The target is a DUF1492 domain-containing protein, and the sequence used here may represent just one domain of it. The site is largely helical, drawing on residues near the N-terminus and a later stretch from R99 to Q125 that includes a short loop. It mixes aromatic side chains with many basic ones.

Target sequence: MTTKEYLSQVYLLSVRVRTKQQQAAELRNNISGVSGIDYSGIKVQVTPTPKMQDSIDRLISLEELIAQEILELEQKKEKIVNQINRLRSPLHIQILKMRYIDFLGWEKIAKQTKYSTRQIYRLHQNAIREFQERNKI

The binder is a nanobody, which starts as: QVQLVESGGGLVQAGGSLRLSCAASGSILFILEVGWYRQAPGKERELVAAIDNFDDSTYYADSVKGRFTISRDNAKNTVYLQMNSLKPEDTAVYYCAASVIPDEDDYWGQGTQVTVSS

Computed backbone of the complex, before any changes:
Amino acid sequence: MTTKEYLSQVYLLSVRVRTKQQQAAELRNNISGVSGIDYSGIKVQVTPTPKMQDSIDRLISLEELIAQEILELEQKKEKIVNQINRLRSPLHIQILKMRYIDFLGWEKIAKQTKYSTRQIYRLHQNAIREFQERNKI
Amino acid sequence: QVQLVESGGGLVQAGGSLRLSCAASGSILFILEVGWYRQAPGKERELVAAIDNFDDSTYYADSVKGRFTISRDNAKNTVYLQMNSLKPEDTAVYYCAASVIPDEDDYWGQGTQVTVSS
């Protein structure tokens, strides 16, 4: 695994969580659409069908998995941020955080830092090198 | 290994509208940001608008702010540039580009011509 691939884990885990959250939202909408429960001042007990119960069970399992993956993401992000903060160059720290923690594209990084694209490319290469030296990754 | 295909360019009268499309395929999960750039003859390529793949935050160049709108349809993996109140100075070849992690190089489409007549 290259250093760039290692640093990209925060983004990849973030996408994985977001995808599962979208799946859970879709599943929740499907359950709501099927149940049609109305509570207009009449106390009604609705027993789920076996098919509806399976969908509810899948949603619960998916939400538990999402919670576990959010924890994994937070732990990985904390570790990587701490490793980035060990660098001596404040500019290298800034560039790595903007790219790998804030998920900014190179053009946006260039505009925000007021460096040219060529300068950003060089700074990124140097930041990766310093990260490798400091963290042995 | 991302492919981008632009469409929607053409000839339009000043004050008119066009909608550009950028369809993405391949390793699209790794796209951080999609941007629209333009290059008029004899000028440098400039960023016109961009949309972040994670939180949908947007950027617009001052010259197009209020007139252009960038949006994304995740179901179609397509980014759109709605261009309203077009001016002759908007005439250019428009490119979409994707910033892809962990790659340092952006991926570019072929370009689509937009011509605004006075």
């Amino acid at each position: 695994m290259t250093t760039k691939e290692y640093l990209s884990q925060v983004y990849l885990l973030s996408v994985r969580v977001r995808t599962k959250q979208q799946q859970a939202a879709e599943l929740r909408n499907n359950i709501s659409g099927v149940s049609g429960i109305d509570y207009s001042g009449i106390k009604v007990q609705v027993t789920p069908t076996p098919k509806m119960q399976d969908s509810i069970d899948r949603l619960i399992s998916l939400e538990e998995l999402i919670a576990q993956e959010i924890l994994e993401l937070e732990q990985k992000k904390e570790k990587i941020v701490n490793q980035i903060n060990r660098l001596r160059s404040p500019l290298h720290i800034q560039i790595l955080k903007m790219r790998y923690i804030d998920f900014l594209g190179w053009e946006k990084i260039a505009k925000q830092t007021k460096y040219s694209t060529r300068q950003i490319y060089r700074l990124h290469q140097n930041a990766i090198r310093e990260f490798q030296e400091r963290n042995k990754i | 290994q991302v492919q981008l295909v632009e469409s929607g360019g053409g000839l339009v009268q000043a004050g008119g509208s066009l909608r550009l499309s950028c369809a993405a395929s391949g390793s699209i999960l790794f796209i951080l940001e999609v941007g629209w750039y333009r290059q008029a003859p004899g000028k440098e390529r400039e960023l016109v608008a961009a949309i972040d793949n994670f939180d949908d935050s947007t950027y617009y160049a001052d010259s197009v702010k209020g007139r252009f709108t960038i949006s994304r349809d995740n179901a179609k993996n397509t980014v759109y540039l709605q261009m309203n109140s077009l001016k002759p100075e908007d005439t250019a070849v428009y490119y979409c580009a994707a910033s892809v992690i962990p790659d340092e190089d952006d991926y570019w489409g072929q370009g689509t011509q937009v011509t605004v007549s006075s």

Both chains are numbered sequentially, not by an antibody scheme. All structures and outcomes below are computed predictions, with no experimental check.

## Design 1: N53I

N53I replaces a polar CDR2 residue with a branched hydrophobic one. The starting nanobody has no reliable placement on the target, so N53 has no assignable partners. The prediction is essentially unchanged. The variant's placement is just as uncertain, and the start remains the running best.

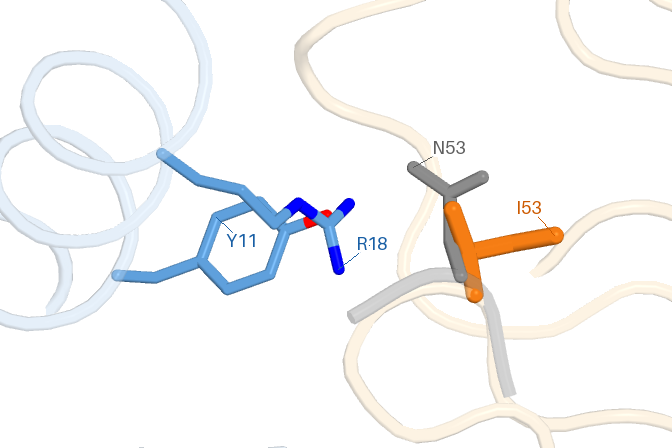
N53I near target Y11 and R18, with the old side chain gray, the new one orange and the target's residues blue. In every panel, a dashed line is a polar contact in that particular model; the description keeps to bonds found in a majority of the models.

## Design 2: E33I

E33I removes a negative charge from CDR1, where contacts are likewise undefined. This design comes out behind in the prediction and is dropped. Losing an acid might be costly against a basic site, but no trustworthy pose supports that inference.

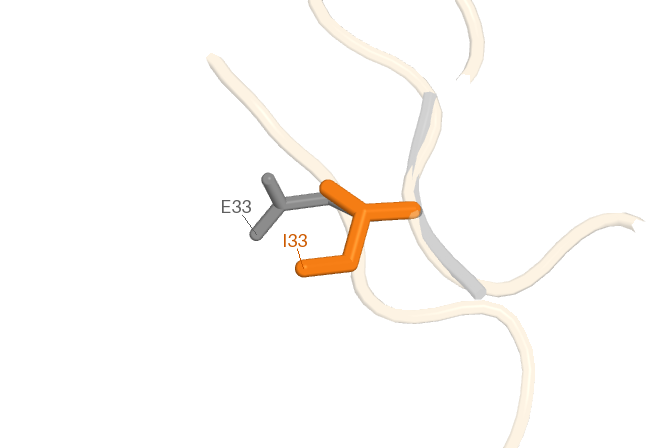
E33I, with the old binder laid onto the new pose and no target residue close enough to draw.

## Design 3: E33L/N53F

E33L/N53F makes the same two positions hydrophobic together, neither having established partners. The calculation disfavors the pair, and it is set aside. Docking remains unresolved, although the loss of E33 is a feature shared with the previous design.

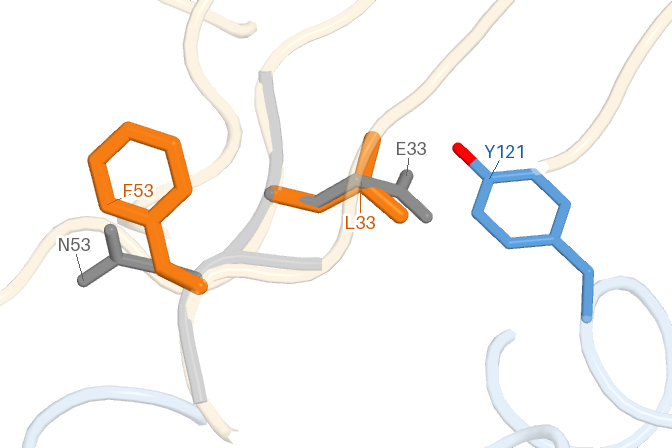
E33L/N53F near target Y121, with the old binder laid onto the new pose.

## Design 4: D56T/E104I

D56T/E104I neutralizes acids in CDR2 and CDR3, again with no known contacts. It scores below the start and is not kept. The model cannot place it reliably, so the reason is open.

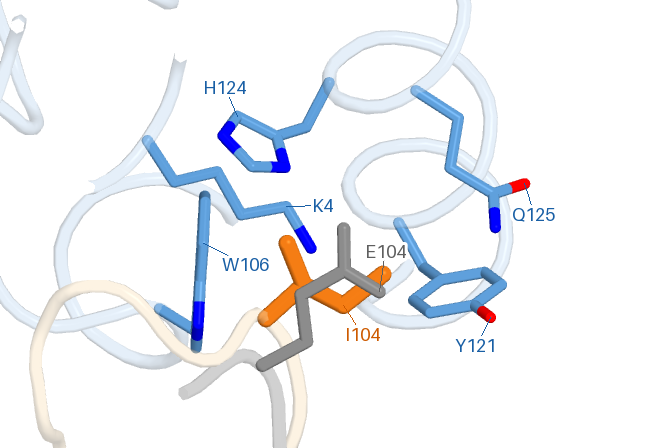
E104I with target K4, W106, Y121, H124 and Q125.

## Design 5: D56G

D56G alone removes that unassigned CDR2 side chain. The edit is predicted to be tolerated, with no real gain, and the start is retained. The pose is still uncertain, but the result hints that position 104 mattered more in design 4.

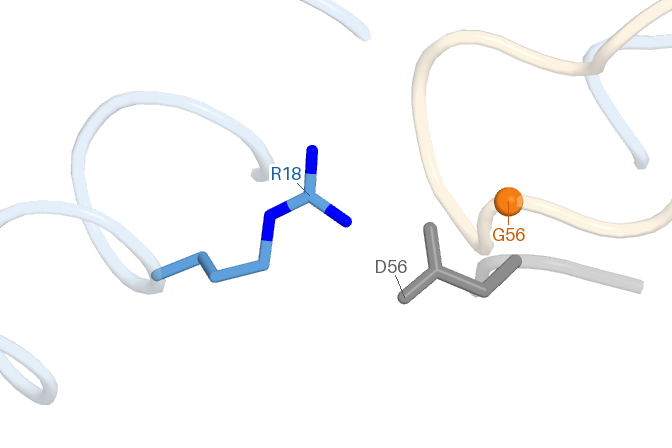
D56G near target R18.

## Design 6: L32N/E104D

L32N/E104D makes a CDR1 residue polar and shortens the CDR3 acid; neither original has defined partners. The design is expected to be a stronger binder and becomes the running best.

A credible pose now appears. Binder N32 lies against target Y11, hydrogen-bonds to it through its own backbone, and also bonds to the backbone of target F103. Binder D104 forms a salt bridge with target K4 and a backbone hydrogen bond to target W106. These short polar residues plausibly anchor both loops, though their contributions cannot be separated.

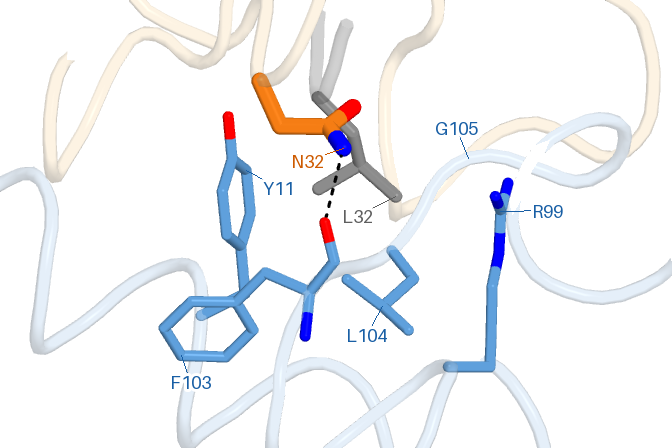
L32N with target Y11, R99 and the F103–G105 loop.

## Design 7: I101Y

I101Y enlarges a CDR3 residue nestled among target Y11, R99, Y100 and F103. The edit is predicted to be damaging and is discarded. The model no longer settles on a pose, probably because this largely aromatic pocket accommodates isoleucine better than a long, rigid ring with a hydroxyl.

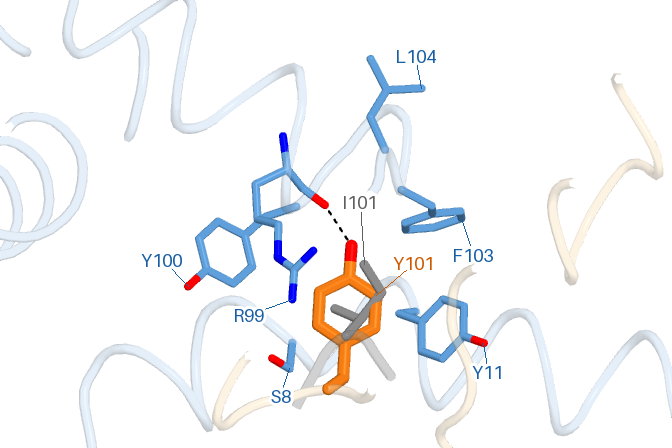
I101Y among target S8, Y11, R99, Y100 and F103.

## Design 8: D104T/D106W

D104T/D106W alters two CDR3 acids. Binder D104 engages target K4 and W106, while binder D106 only grazes that tryptophan. The pair scores below the running best and is rejected. Confidence in the pose is lost. Threonine cannot form the K4 salt bridge, but the added bulk at 106 could also be responsible.

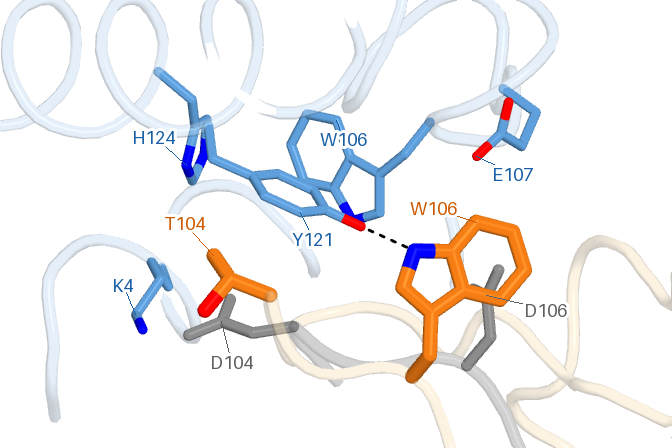
D104T/D106W with target K4, W106, E107, Y121 and H124.

## Design 9: F54L/D103E

F54L/D103E spans CDR2 and CDR3. Binder F54 rests on target Y11, S14, R18 and F103, with a backbone hydrogen bond to R18, and binder D103 bonds through its backbone to target R99. The design comes out far ahead in the prediction, and both edits are carried forward.

L54 keeps those contacts and adds target V15, while E103 preserves the R99 bond. Elsewhere, binder N53 gains a hydrogen bond to target Y11 and binder P102 meets target K4, as binder F30 and N32 lose their backbone bonds to Y11. Leucine may fit the helix surface better and let the loops resettle, but neither edit is tested alone.

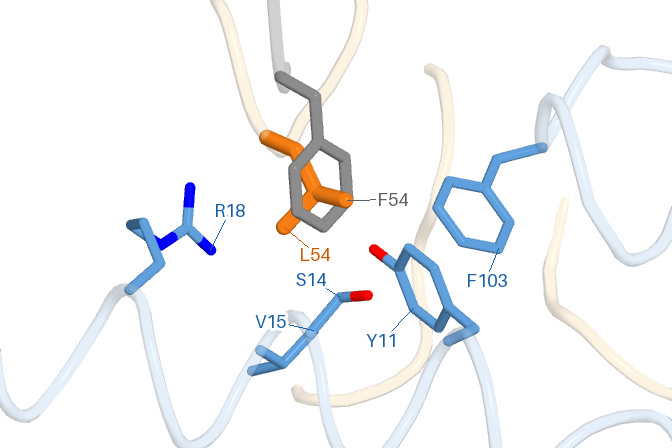
F54L with target Y11, S14, V15, R18 and F103.

## Design 10: L29F/P102S

In L29F/P102S, the CDR1 leucine being replaced touches target V15, and the CDR3 proline sits against target K4 and S8. The calculation favors this design, making it the running best.

F29 covers target L12 as well as V15. S102 only brushes K4 and S8, while binder D104 gains contact with target Y121. Broader hydrophobic coverage, a more flexible CDR3, or both could explain the gain.

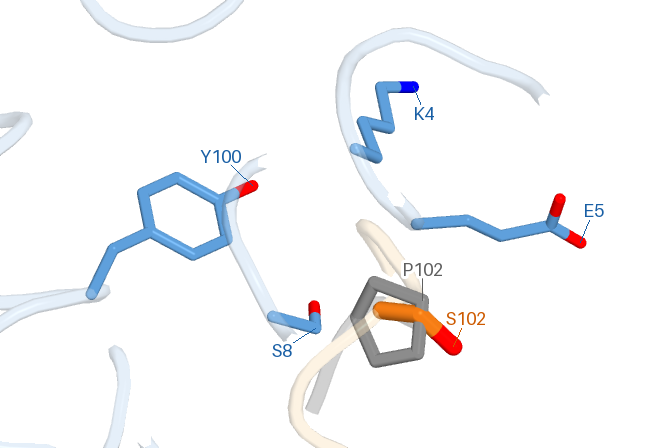
P102S with target K4, E5, S8 and Y100.

## Design 11: N53L/D104Y

N53L/D104Y replaces two polar residues. Binder N53 hydrogen-bonds to target Y11; binder D104 pairs with target K4, touches Y121 and bonds to W106 and Q125. The result is expected to be a much weaker binder and is abandoned. No dependable pose remains. Putting a large neutral ring in place of the well-connected aspartate is a likely cause, though N53L may contribute.

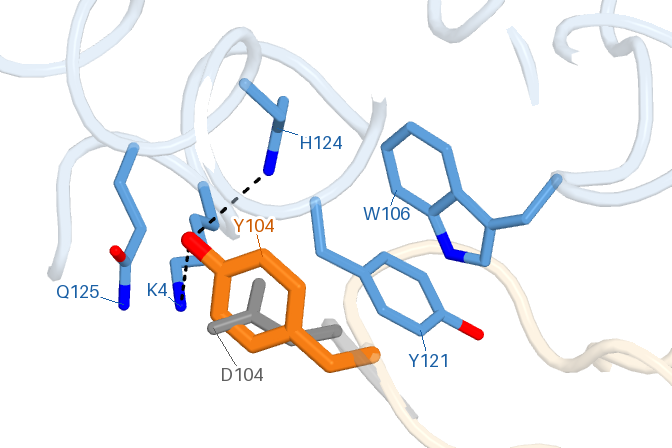
D104Y with target K4, W106, Y121, H124 and Q125.

## Design 12: N32V/E103D

N32V/E103D changes the asparagine that contacts target Y11 and the F103 backbone, and reverts the glutamate whose backbone bonds to target R99 and W106. It scores far below the running best, which stands.

Binder D103 retains those backbone bonds. V32 still meets Y11 but loses the hydrogen bond to target F103, and binder I101 also loses touch with that phenylalanine. This suggests that N32 helps seat the binder against the target loop, although the reversion could share the blame.

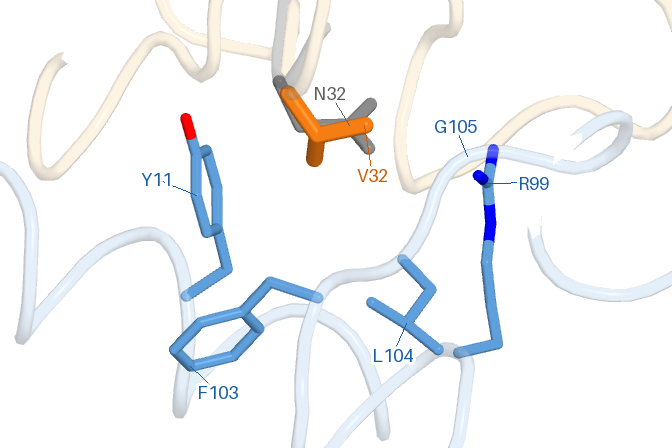
N32V with target Y11, R99 and the F103–G105 loop.

## Design 13: N53I/D55S

N53I/D55S revisits CDR2, where N53 bonds to target Y11 and D55 lies at the fringe of target R18. The combination is predicted to be advantageous and is adopted.

I53 makes only glancing contact with Y11 and R18, and S55 with R18, so the edited residues' contacts explain little. Binder D52, however, gains a salt bridge to target K108, perhaps through a shift of the loop. N53I made no difference in design 1, so the gain may depend on D55S or on the intervening edits.

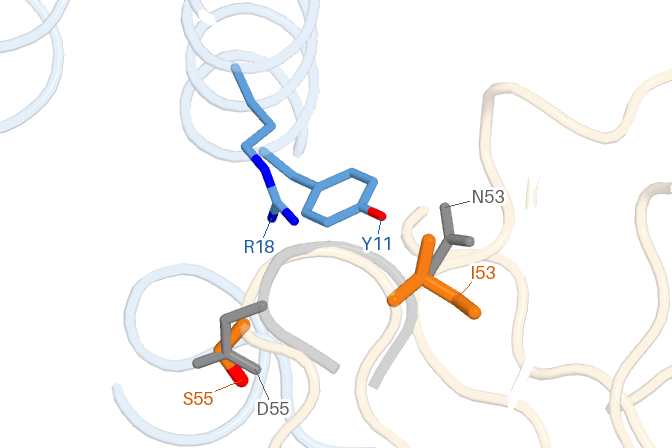
N53I/D55S near target Y11 and R18.

## Design 14: F30Q/D104P

F30Q/D104P replaces a CDR1 ring lying on target L12 and the aspartate that engages target K4, W106, Y121 and Q125. The calculation strongly disfavors it, and neither edit is kept. The placement becomes uncertain again. Proline lacks both the charge and a backbone NH, which may disrupt the CDR3 anchor, but the effect of F30Q is not isolated.

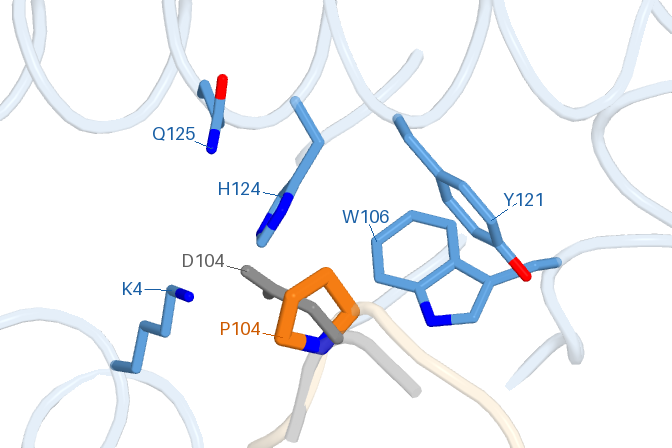
D104P with target K4, W106, Y121, H124 and Q125.

## Design 15: N32S/D52V

N32S/D52V edits binder N32, which contacts target Y11 and the F103 backbone, and binder D52, the partner of target K108. This design falls far behind in the prediction and is discarded.

S32 keeps the Y11 contact but not the F103 bond, perhaps being too short. V52 merely skims target D102, F103 and L104. Binder E33 also loses its salt bridge to K108, and framework L47 parts from target E107 and K111. A new backbone bond from binder I53 to target R18 apparently cannot offset the loosening of this flank.

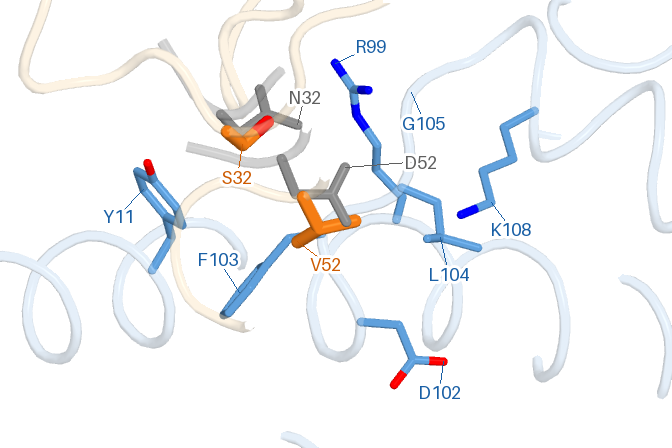
N32S/D52V with target Y11, R99, the D102–G105 stretch and K108.

## Design 16: F30G

F30G removes the CDR1 ring resting on target L12. The edit comes out ahead in the prediction and is kept. G30 has only marginal contact with target Y11 and L12, so added contact does not explain the gain; glycine may let the loop relax. The ring is evidently dispensable, which points toward D104P as the main problem in design 14.

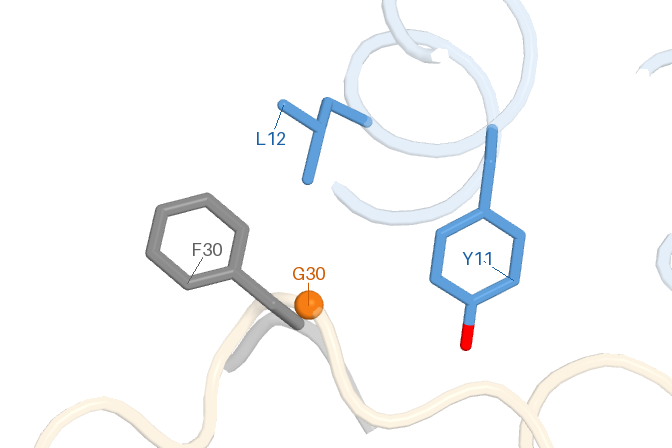
F30G near target Y11 and L12.

## What the target wants

The best design overall carries L29F/F30G/L32N/N53I/F54L/D55S/P102S/D103E/E104D. It scores far above the start and has a confidently predicted interface.

Its sequence is: QVQLVESGGGLVQAGGSLRLSCAASGSIFGINEVGWYRQAPGKERELVAAIDILSDSTYYADSVKGRFTISRDNAKNTVYLQMNSLKPEDTAVYYCAASVISEDDDYWGQGTQVTVSS

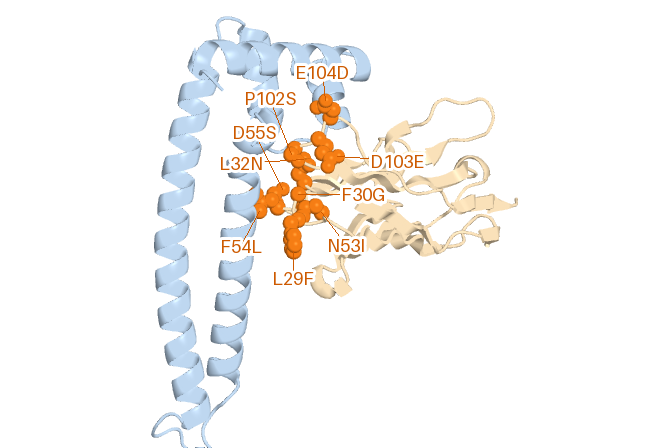
The final complex, with the target pale blue, the binder pale orange and side chains that differ from the start as orange spheres.

The predictions favor aliphatic side chains against the target's aromatic patch: binder I101 among target S8, Y11, R99, Y100 and F103, and binder L54 across target Y11, S14, V15, R18 and F103. Beside them, asparagine is preferred at binder position 32, where it reaches the backbone of target F103.

Acids are favored opposite the target's lysines, with binder D104 at K4 and binder E33 and D52 at K108. Hydrogen bonds, mostly through the backbone, tie binder residues 99–104 to target S8, R99 and W106. Binder Y37, L47 and Y59 extend the interface over target E107 and K111.

The calculations argue against tyrosine at binder position 101 and, mostly from paired edits, against replacing N32 or neutralizing positions 33, 52 and 104. Bulk is not always rewarded either: at position 30, glycine is favored over phenylalanine.